A binder to this site on a bacterial integrase has to cover a largely helical surface where leucine and methionine lie among histidine, threonine, glutamates and lysines. The chemical problem is to shield the greasy side chains from water without stranding their polar neighbours, which need either solvent or a partner.

Target sequence: MSFDPIAATESAKKVRALRKGKNYKKRTSKLEPFRAEIAKMYTSGASLELIALHLETKHKQYAARSTILRYLHSIGVTRHG

Starting nanobody (VHH): QVQLQESGGGLVQAGGSLRVSCAASGRTSRIYTMAWFRQAPGKEREFLAAMDAVGEAKYGDSVRGRFTISRDYAKNSVDLQLDGLRPEDTAVYYCAAALRYLERFGPERFDYWGQGTQVTVSS

The predicted pose of the binder on its target:
């Protein structure tokens, strides 16, 4: 018996589950090393442009303003009054 | 492209307090460091305090413990609270801004300057 269709089905489910967990996790964002200072700057009123400038100047990390905003939202940080 | 305007200077008695303010206008979204300097007649421009984009404050040795810098990123302003004033604090107080991180605060490192506000401390 070189092929077991029940075992193959279970293996496919495991691969899909692993891909799902891997694909929807944002913990590997390039911005994660700077999480605390990005969040502090944002909640203190710093513009996204200023945050981008800080990352580039201090850390040589380049990110568009939209990327920074998506990251902040992904970690639950907002600034709306 | 950035304009800086100081306000809040004036005459105050020794031992008194004063708050000087600086408002930035124009293309303010890239102002990384805001700082205060002063210059008395016949003296070089002296660094007092700076606050960077992450809220880290640095102070000159002569004013540590008496002056407090604060920055409002939404209003693009920086204030300097002057406490325990002495006649030797009499000077023109200048606001300055830089578009980059600074490790040292010599006047030549700042990109924009205000016109200054006079602080006079009577004995």
């Amino acid at each position: 018996m070189s092929f077991d269709p029940i075992a193959a089905t279970e293996s496919a489910k495991k691969v899909r589950a692993l891909r799902k967990g891997k694909n929807y996790k944002k913990r590997t964002s390039k911005l994660e090393p700077f999480r605390a200072e990005i969040a502090k700057m944002y909640t203190s009123g710093a513009s996204l442009e200023l945050i981008a400038l800080h990352l580039e100047t201090k850390h040589k990390q380049y990110a568009a303003r939209s990327t920074i905003l998506r990251y902040l939202h992904s970690i639950g940080v907002t600034r709306h009054g | 492209q950035v304009q800086l305007q100081e306000s809040g200077g004036g005459l105050v008695q020794a031992g008194g307090s004063l708050r000087v303010s600086c408002a930035a206008s124009g293309r303010t979204s890239r102002i990384y460091t805001m700082a205060w300097f002063r210059q008395a007649p016949g003296k070089e421009r002296e660094f007092l305090a700076a606050m960077d984009a992450v809220g880290e404050a640095k102070y000159g040795d002569s004013v540590r413990g008496r002056f407090t810098i604060s920055r409002d990123y939404a209003k693009n302003s920086v204030d300097l609270q002057l406490d325990g004033l002495r006649p030797e604090d009499t000077a023109v107080y200048y606001c300055a801004a830089a578009l980059r991180y600074l490790e040292r605060f010599g006047p030549e490192r700042f990109d924009y300057w205000g016109q200054g506000t006079q602080v006079t401390v009577s004995s």

Every structure and every change in binding described here comes from computation, with no measurement to confirm it. Residues are numbered sequentially along each chain, not by an antibody scheme.

In the starting nanobody's CDR1, Ser29 hydrogen-bonds to target Glu49, Arg30 forms a salt bridge with that glutamate and lies against Leu53, and Tyr32 meets Leu53 and His54. In CDR2, Ala53 rests on target Leu50, as does framework Tyr73, while Val54 sits against Met41 and His54. From CDR3, Tyr101 reaches target Thr57 and Lys58. All substitutions are in the binder, and each round starts from the running best.

Round 1 combines Leu99Tyr and Arg100Glu in CDR3, and the variant comes out behind in the prediction. Position 99 only grazes target Leu53 with either side chain, while Glu100 loses the arginine's faint contact with Thr57. CDR1 also adjusts: Ser29 gains a backbone hydrogen bond with target Ser47 and Tyr32 reaches Leu50, but Arg30 leaves Leu53. That loss or the charge reversal could be responsible.

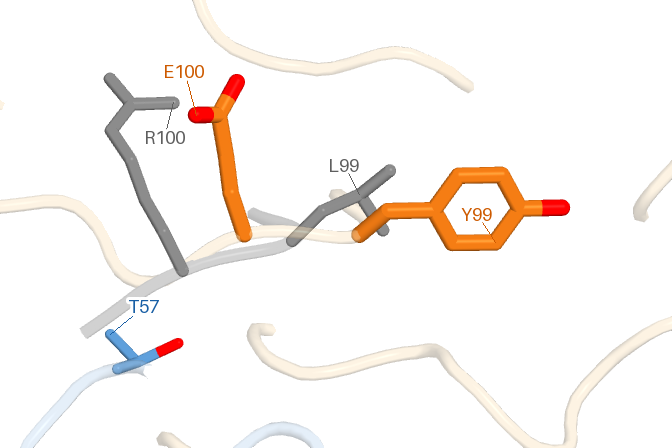
Leu99Tyr and Arg100Glu near target Thr57, with old side chains in gray, new ones in orange and target residues in blue. Here and below, any dashes link polar atoms that lie close in one sampled model; the text goes by what most predictions agree on, which may be fewer bonds.

Round 2 tries Tyr101Trp, and predicted affinity is essentially unchanged. Tyrosine lies against target Thr57 and Lys58, whereas tryptophan keeps only Lys58. The larger ring seems tolerated without adding anything, so the starting design stays.

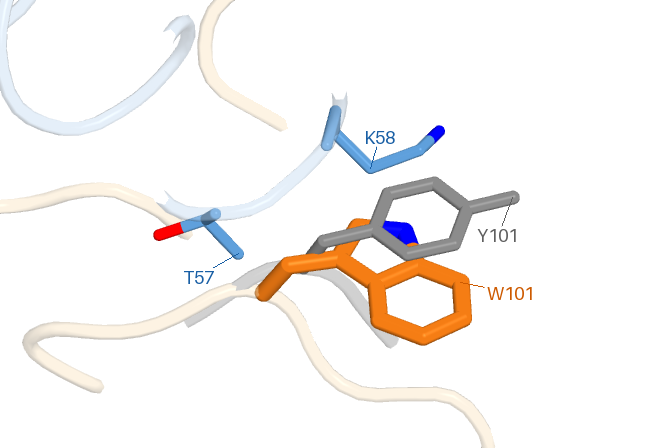
Tyr101Trp beside target Thr57 and Lys58.

Round 3 makes Val54Asn in CDR2, and the modelled interface deteriorates sharply. Valine nestles against target Met41 and His54, but with asparagine the nanobody can no longer be placed reliably. An amide is costly to take out of water, and a methionine neighbour probably offers little compensation.

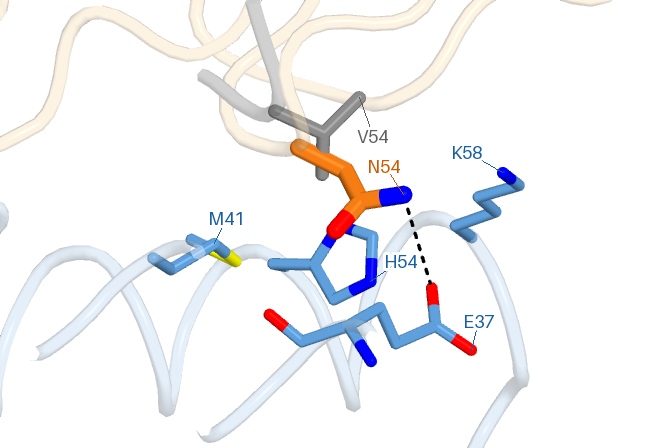
Val54Asn among target Glu37, Met41, His54 and Lys58.

Round 4 pairs Arg30Gln with Ala53Val and gives a poorer predicted binder. Glutamine lacks the charge behind the salt bridge to target Glu49, and valine adds branching where alanine meets Leu50. Either could hurt, and the variant's position is too uncertain to tell which.

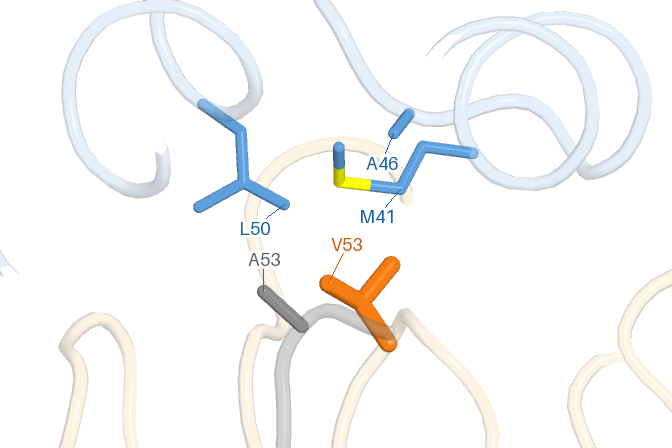
Ala53Val with target Met41, Ala46 and Leu50.

In round 5, Tyr32His and Val54Gln together fall far behind in the prediction. Both original residues touch target His54, and no dependable arrangement emerges for their replacements. Another amide at position 54 recalls round 3, which makes glutamine the likelier culprit, although this pair cannot establish that.

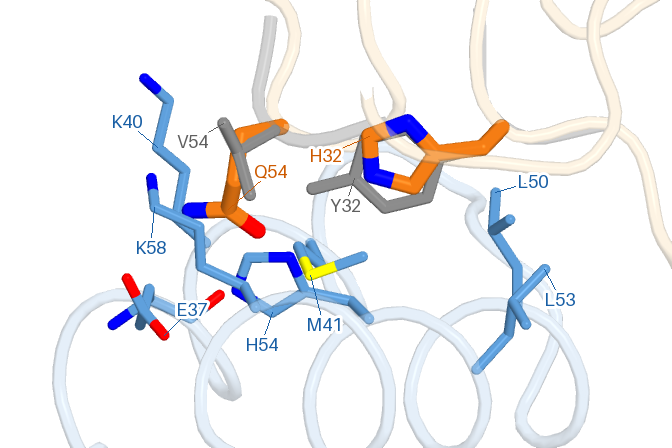
Val54Gln and Tyr32His, laid onto the earlier design's pose, near target Met41, Leu50, Leu53 and His54.

Round 6 introduces Ser29Leu and Ala53Trp, and predicted affinity decreases steeply. Leucine cannot reproduce serine's side-chain hydrogen bond to target Glu49, and tryptophan puts a double ring where a methyl group meets Leu50. Crowding is plausible, but the new contacts cannot be read with confidence.

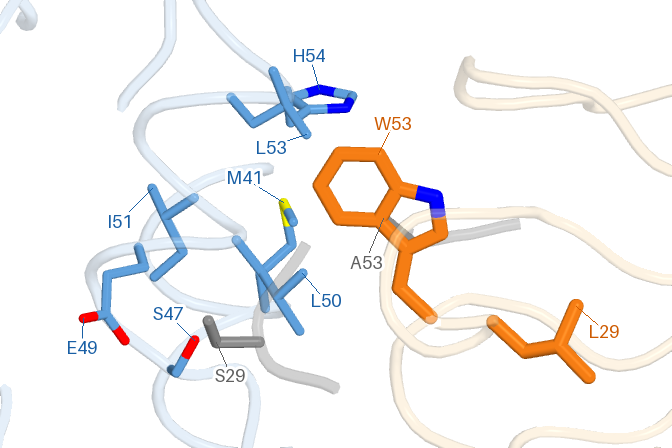
Ala53Trp and Ser29Leu with target residues including Met41, Glu49, Leu50 and His54.

Round 7 brings Tyr32His and Tyr101His, and the pair comes out ahead in the prediction. His32 keeps the contact and hydrogen bond with target His54 while giving up Leu53. His101 stays against target Thr57 and Lys58 and adds a backbone hydrogen bond with Thr57, onto which binder Arg100 now settles too. The smaller rings may let the loops sit closer, though neither substitution can be credited alone. This becomes the running best.

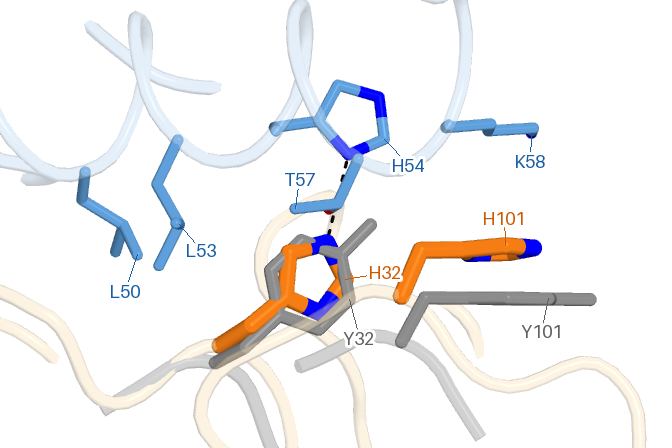
Tyr32His and Tyr101His along target Leu50, Leu53, His54, Thr57 and Lys58.

Round 8 tests Ser29His with Arg100Asn, which is predicted to impair binding severely. Serine's hydrogen bond to target Glu49 and arginine's contact with Thr57 are both at stake, in different loops. The variant finds no well-defined placement, so the damage cannot be divided between them.

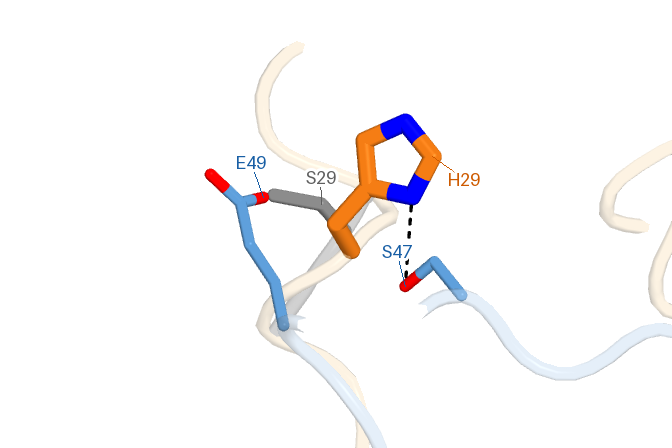
Ser29His near target Ser47 and Glu49.

Round 9 combines Ala53Phe and His101Glu, giving a much poorer predicted binder. Phenylalanine adds bulk where alanine meets target Leu50, and glutamate replaces the ring against Thr57 and Lys58 with a negative charge. Both are plausible liabilities, but the modelled complex is too doubtful to show what either does.

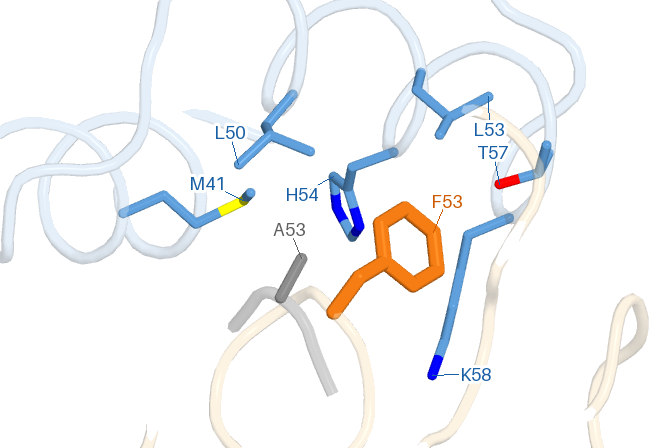
Ala53Phe with target residues including Met41, Leu50, Leu53 and His54.

Round 10 makes Gly55Ala in CDR2, and the modelled interface improves. Glycine has no lasting contact with the target, and alanine only brushes Lys40 and Ser44. Elsewhere, however, binder Tyr73 gains contact with target Ser44 and Gly45. Alanine allows fewer backbone conformations than glycine, so the methyl group may help mainly by steadying the loop and the way the nanobody sits. Ala55 joins the running best.

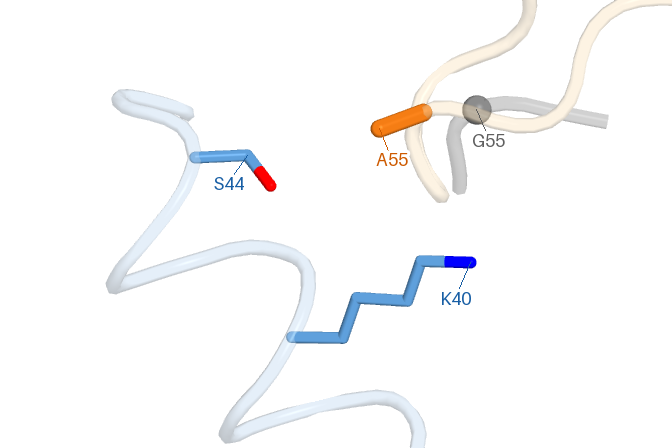
Gly55Ala beside target Lys40 and Ser44.

With Ala53Ser and Leu99Val in round 11, predicted affinity decreases greatly. Serine brings a hydroxyl to a nonpolar contact with target Leu50, while valine shortens a side chain that only skims Leu53 and Thr57. No trustworthy placement results. Polarity may be unwelcome at position 53, but a change in the shape of CDR3 is also possible.

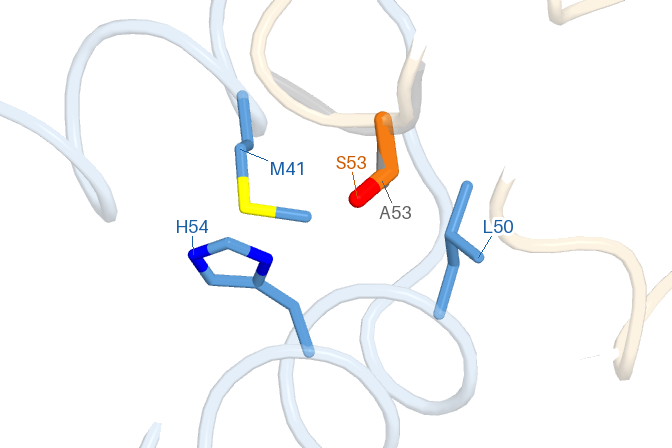
Ala53Ser near target Met41, Leu50 and His54.

Round 12 pairs Val54Ile with Leu99Tyr, and the variant comes out far behind in the prediction. Val54 by now touches target Glu37 as well as Met41 and His54. Isoleucine keeps the latter two and adds a backbone hydrogen bond with Lys40, while Tyr99 leans on target Thr57. Yet binder Ser29 loses its hydrogen bond to Glu49, Arg30 leaves Leu53, and His101 no longer lies against Thr57. The larger side chains may make their local gains by shifting the rest of the interface out of place.

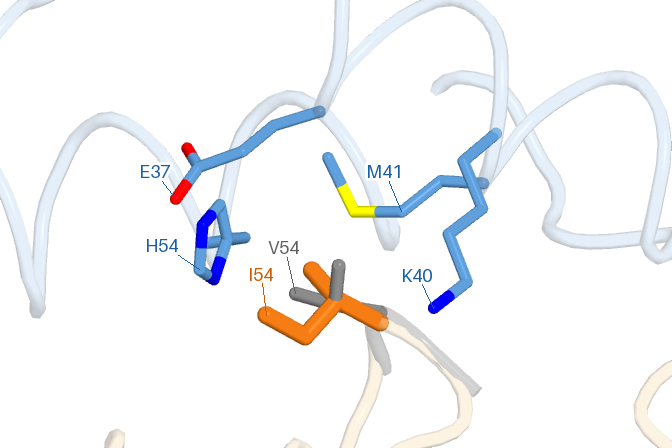
Val54Ile among target Glu37, Lys40, Met41 and His54.

Round 13 tries His101Asp alone, and the modelled interface deteriorates badly. Aspartate still touches target Lys58 but loses both the packing and the backbone hydrogen bond with Thr57. A short, strongly hydrated carboxylate is probably a poor replacement for a ring over the threonine.

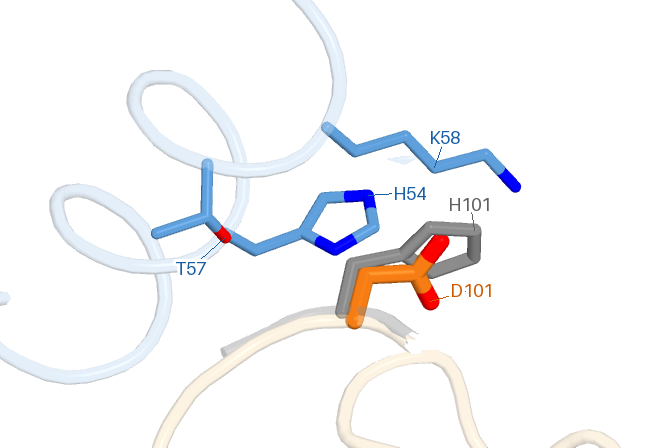
His101Asp with target His54, Thr57 and Lys58.

Round 14 follows with His101Glu, also a far poorer predicted binder. The longer acid forms a salt bridge with target Lys58, yet it too loses Thr57, as does binder Arg100. An exposed ion pair competes with water and apparently cannot repay those losses. This also suggests that the glutamate could account for round 9 without any help from Phe53.

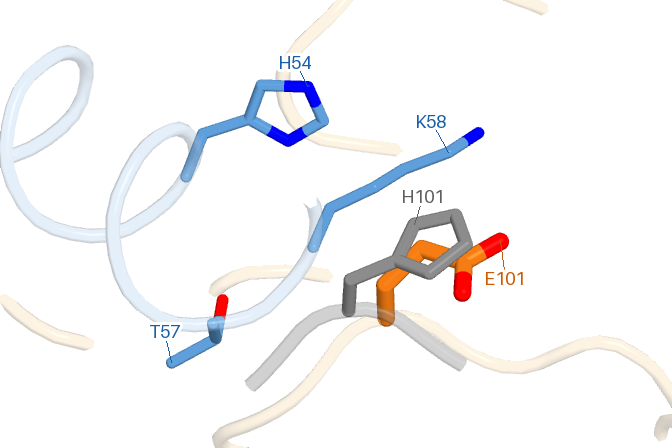
His101Glu with target His54, Thr57 and Lys58.

Round 15 combines Ala98Ile and His101Tyr, and predicted affinity increases. Position 98 makes no persistent target contact before or after. The restored tyrosine keeps histidine's contacts with target Thr57 and Lys58, including the backbone hydrogen bond. The contacts therefore do not explain the gain. Isoleucine might brace CDR3 from within, but its effect is not isolated. Both substitutions pass into the running best.

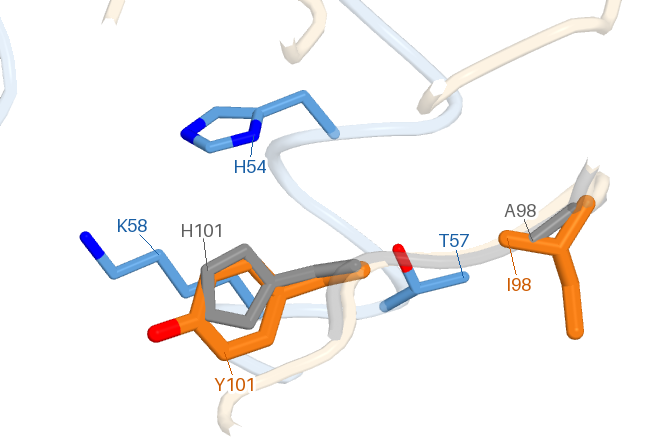
His101Tyr and Ala98Ile with target His54, Thr57 and Lys58.

Round 16 tests Ser29Thr with Arg100Asn, a pair predicted to impair binding greatly. Threonine keeps a hydroxyl but misses the hydrogen bond to target Glu49, making only glancing contact there and with Ser47 and Leu50. Asn100 scarcely reaches target Thr57. Arg100Asn is shared with round 8, which casts suspicion on it, although it is never tested alone.

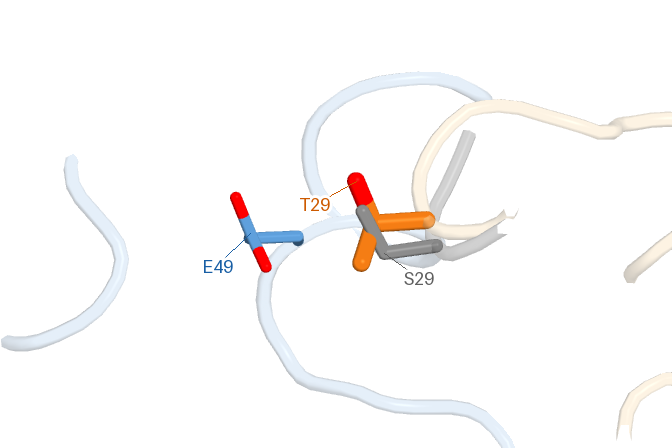
Ser29Thr beside target Glu49.

Round 17 makes Ser29Lys, which finishes about level in the prediction, so the running best stands. Lysine lies against target Glu49 in place of serine's hydrogen bond, with no salt bridge despite the opposite charges. That hydrogen bond thus appears replaceable, which adds to the suspicion that position 100 matters in rounds 8 and 16.

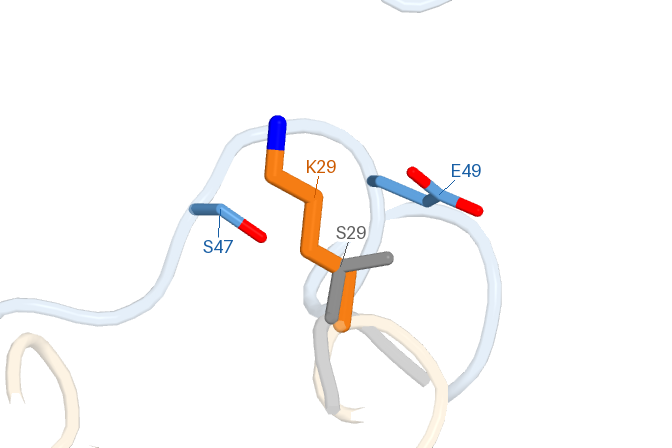
Ser29Lys near target Ser47 and Glu49.

The overall best is the design from round 15, a far better predicted binder than the start, with a confidently modelled interface. It carries Tyr32His, Gly55Ala and Ala98Ile, with position 101 back at tyrosine.

Final sequence: QVQLQESGGGLVQAGGSLRVSCAASGRTSRIHTMAWFRQAPGKEREFLAAMDAVAEAKYGDSVRGRFTISRDYAKNSVDLQLDGLRPEDTAVYYCAAILRYLERFGPERFDYWGQGTQVTVSS

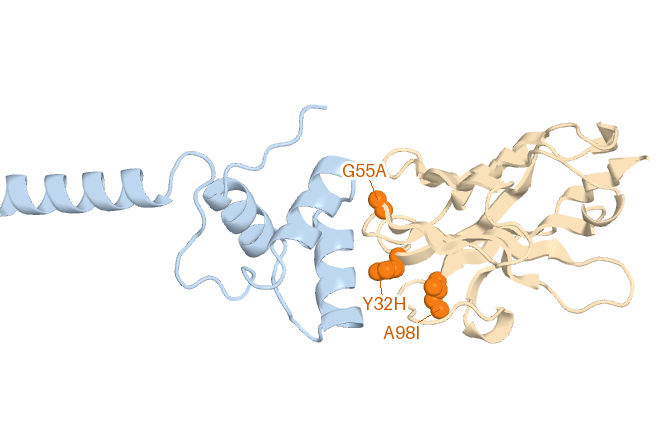
The whole final complex, with the target in pale blue, the binder in pale orange and side chains that differ from the start as orange spheres.

For the nonpolar part of this site, the predictions favor compact hydrophobic side chains: binder Ala53 against target Leu50, and Val54 against Met41, His54 and Glu37. They argue against amides at position 54. Every replacement at 53, whether larger or more polar, also fares worse, though always alongside another substitution. Framework Tyr73 extends the covered surface across target Ser44, Gly45, Ala46 and Leu50.

Around this patch, the favored design gives polar groups a partner. Binder Arg30 pairs with target Glu49 while lying on Leu53, binder Glu56 pairs with Lys40, and binder His32 hydrogen-bonds to His54. Position 29 can meet target Glu49 with either serine or lysine.

In CDR3, the predictions favor holding on to target Thr57, with arginine at binder position 100 and an aromatic ring at 101. Acids at 101 are best avoided, even when they can pair with target Lys58. Finally, they favor alanine over glycine at binder position 55 and perhaps isoleucine at 98, residues that hardly meet the target, if at all, but may hold the contacting loops in shape.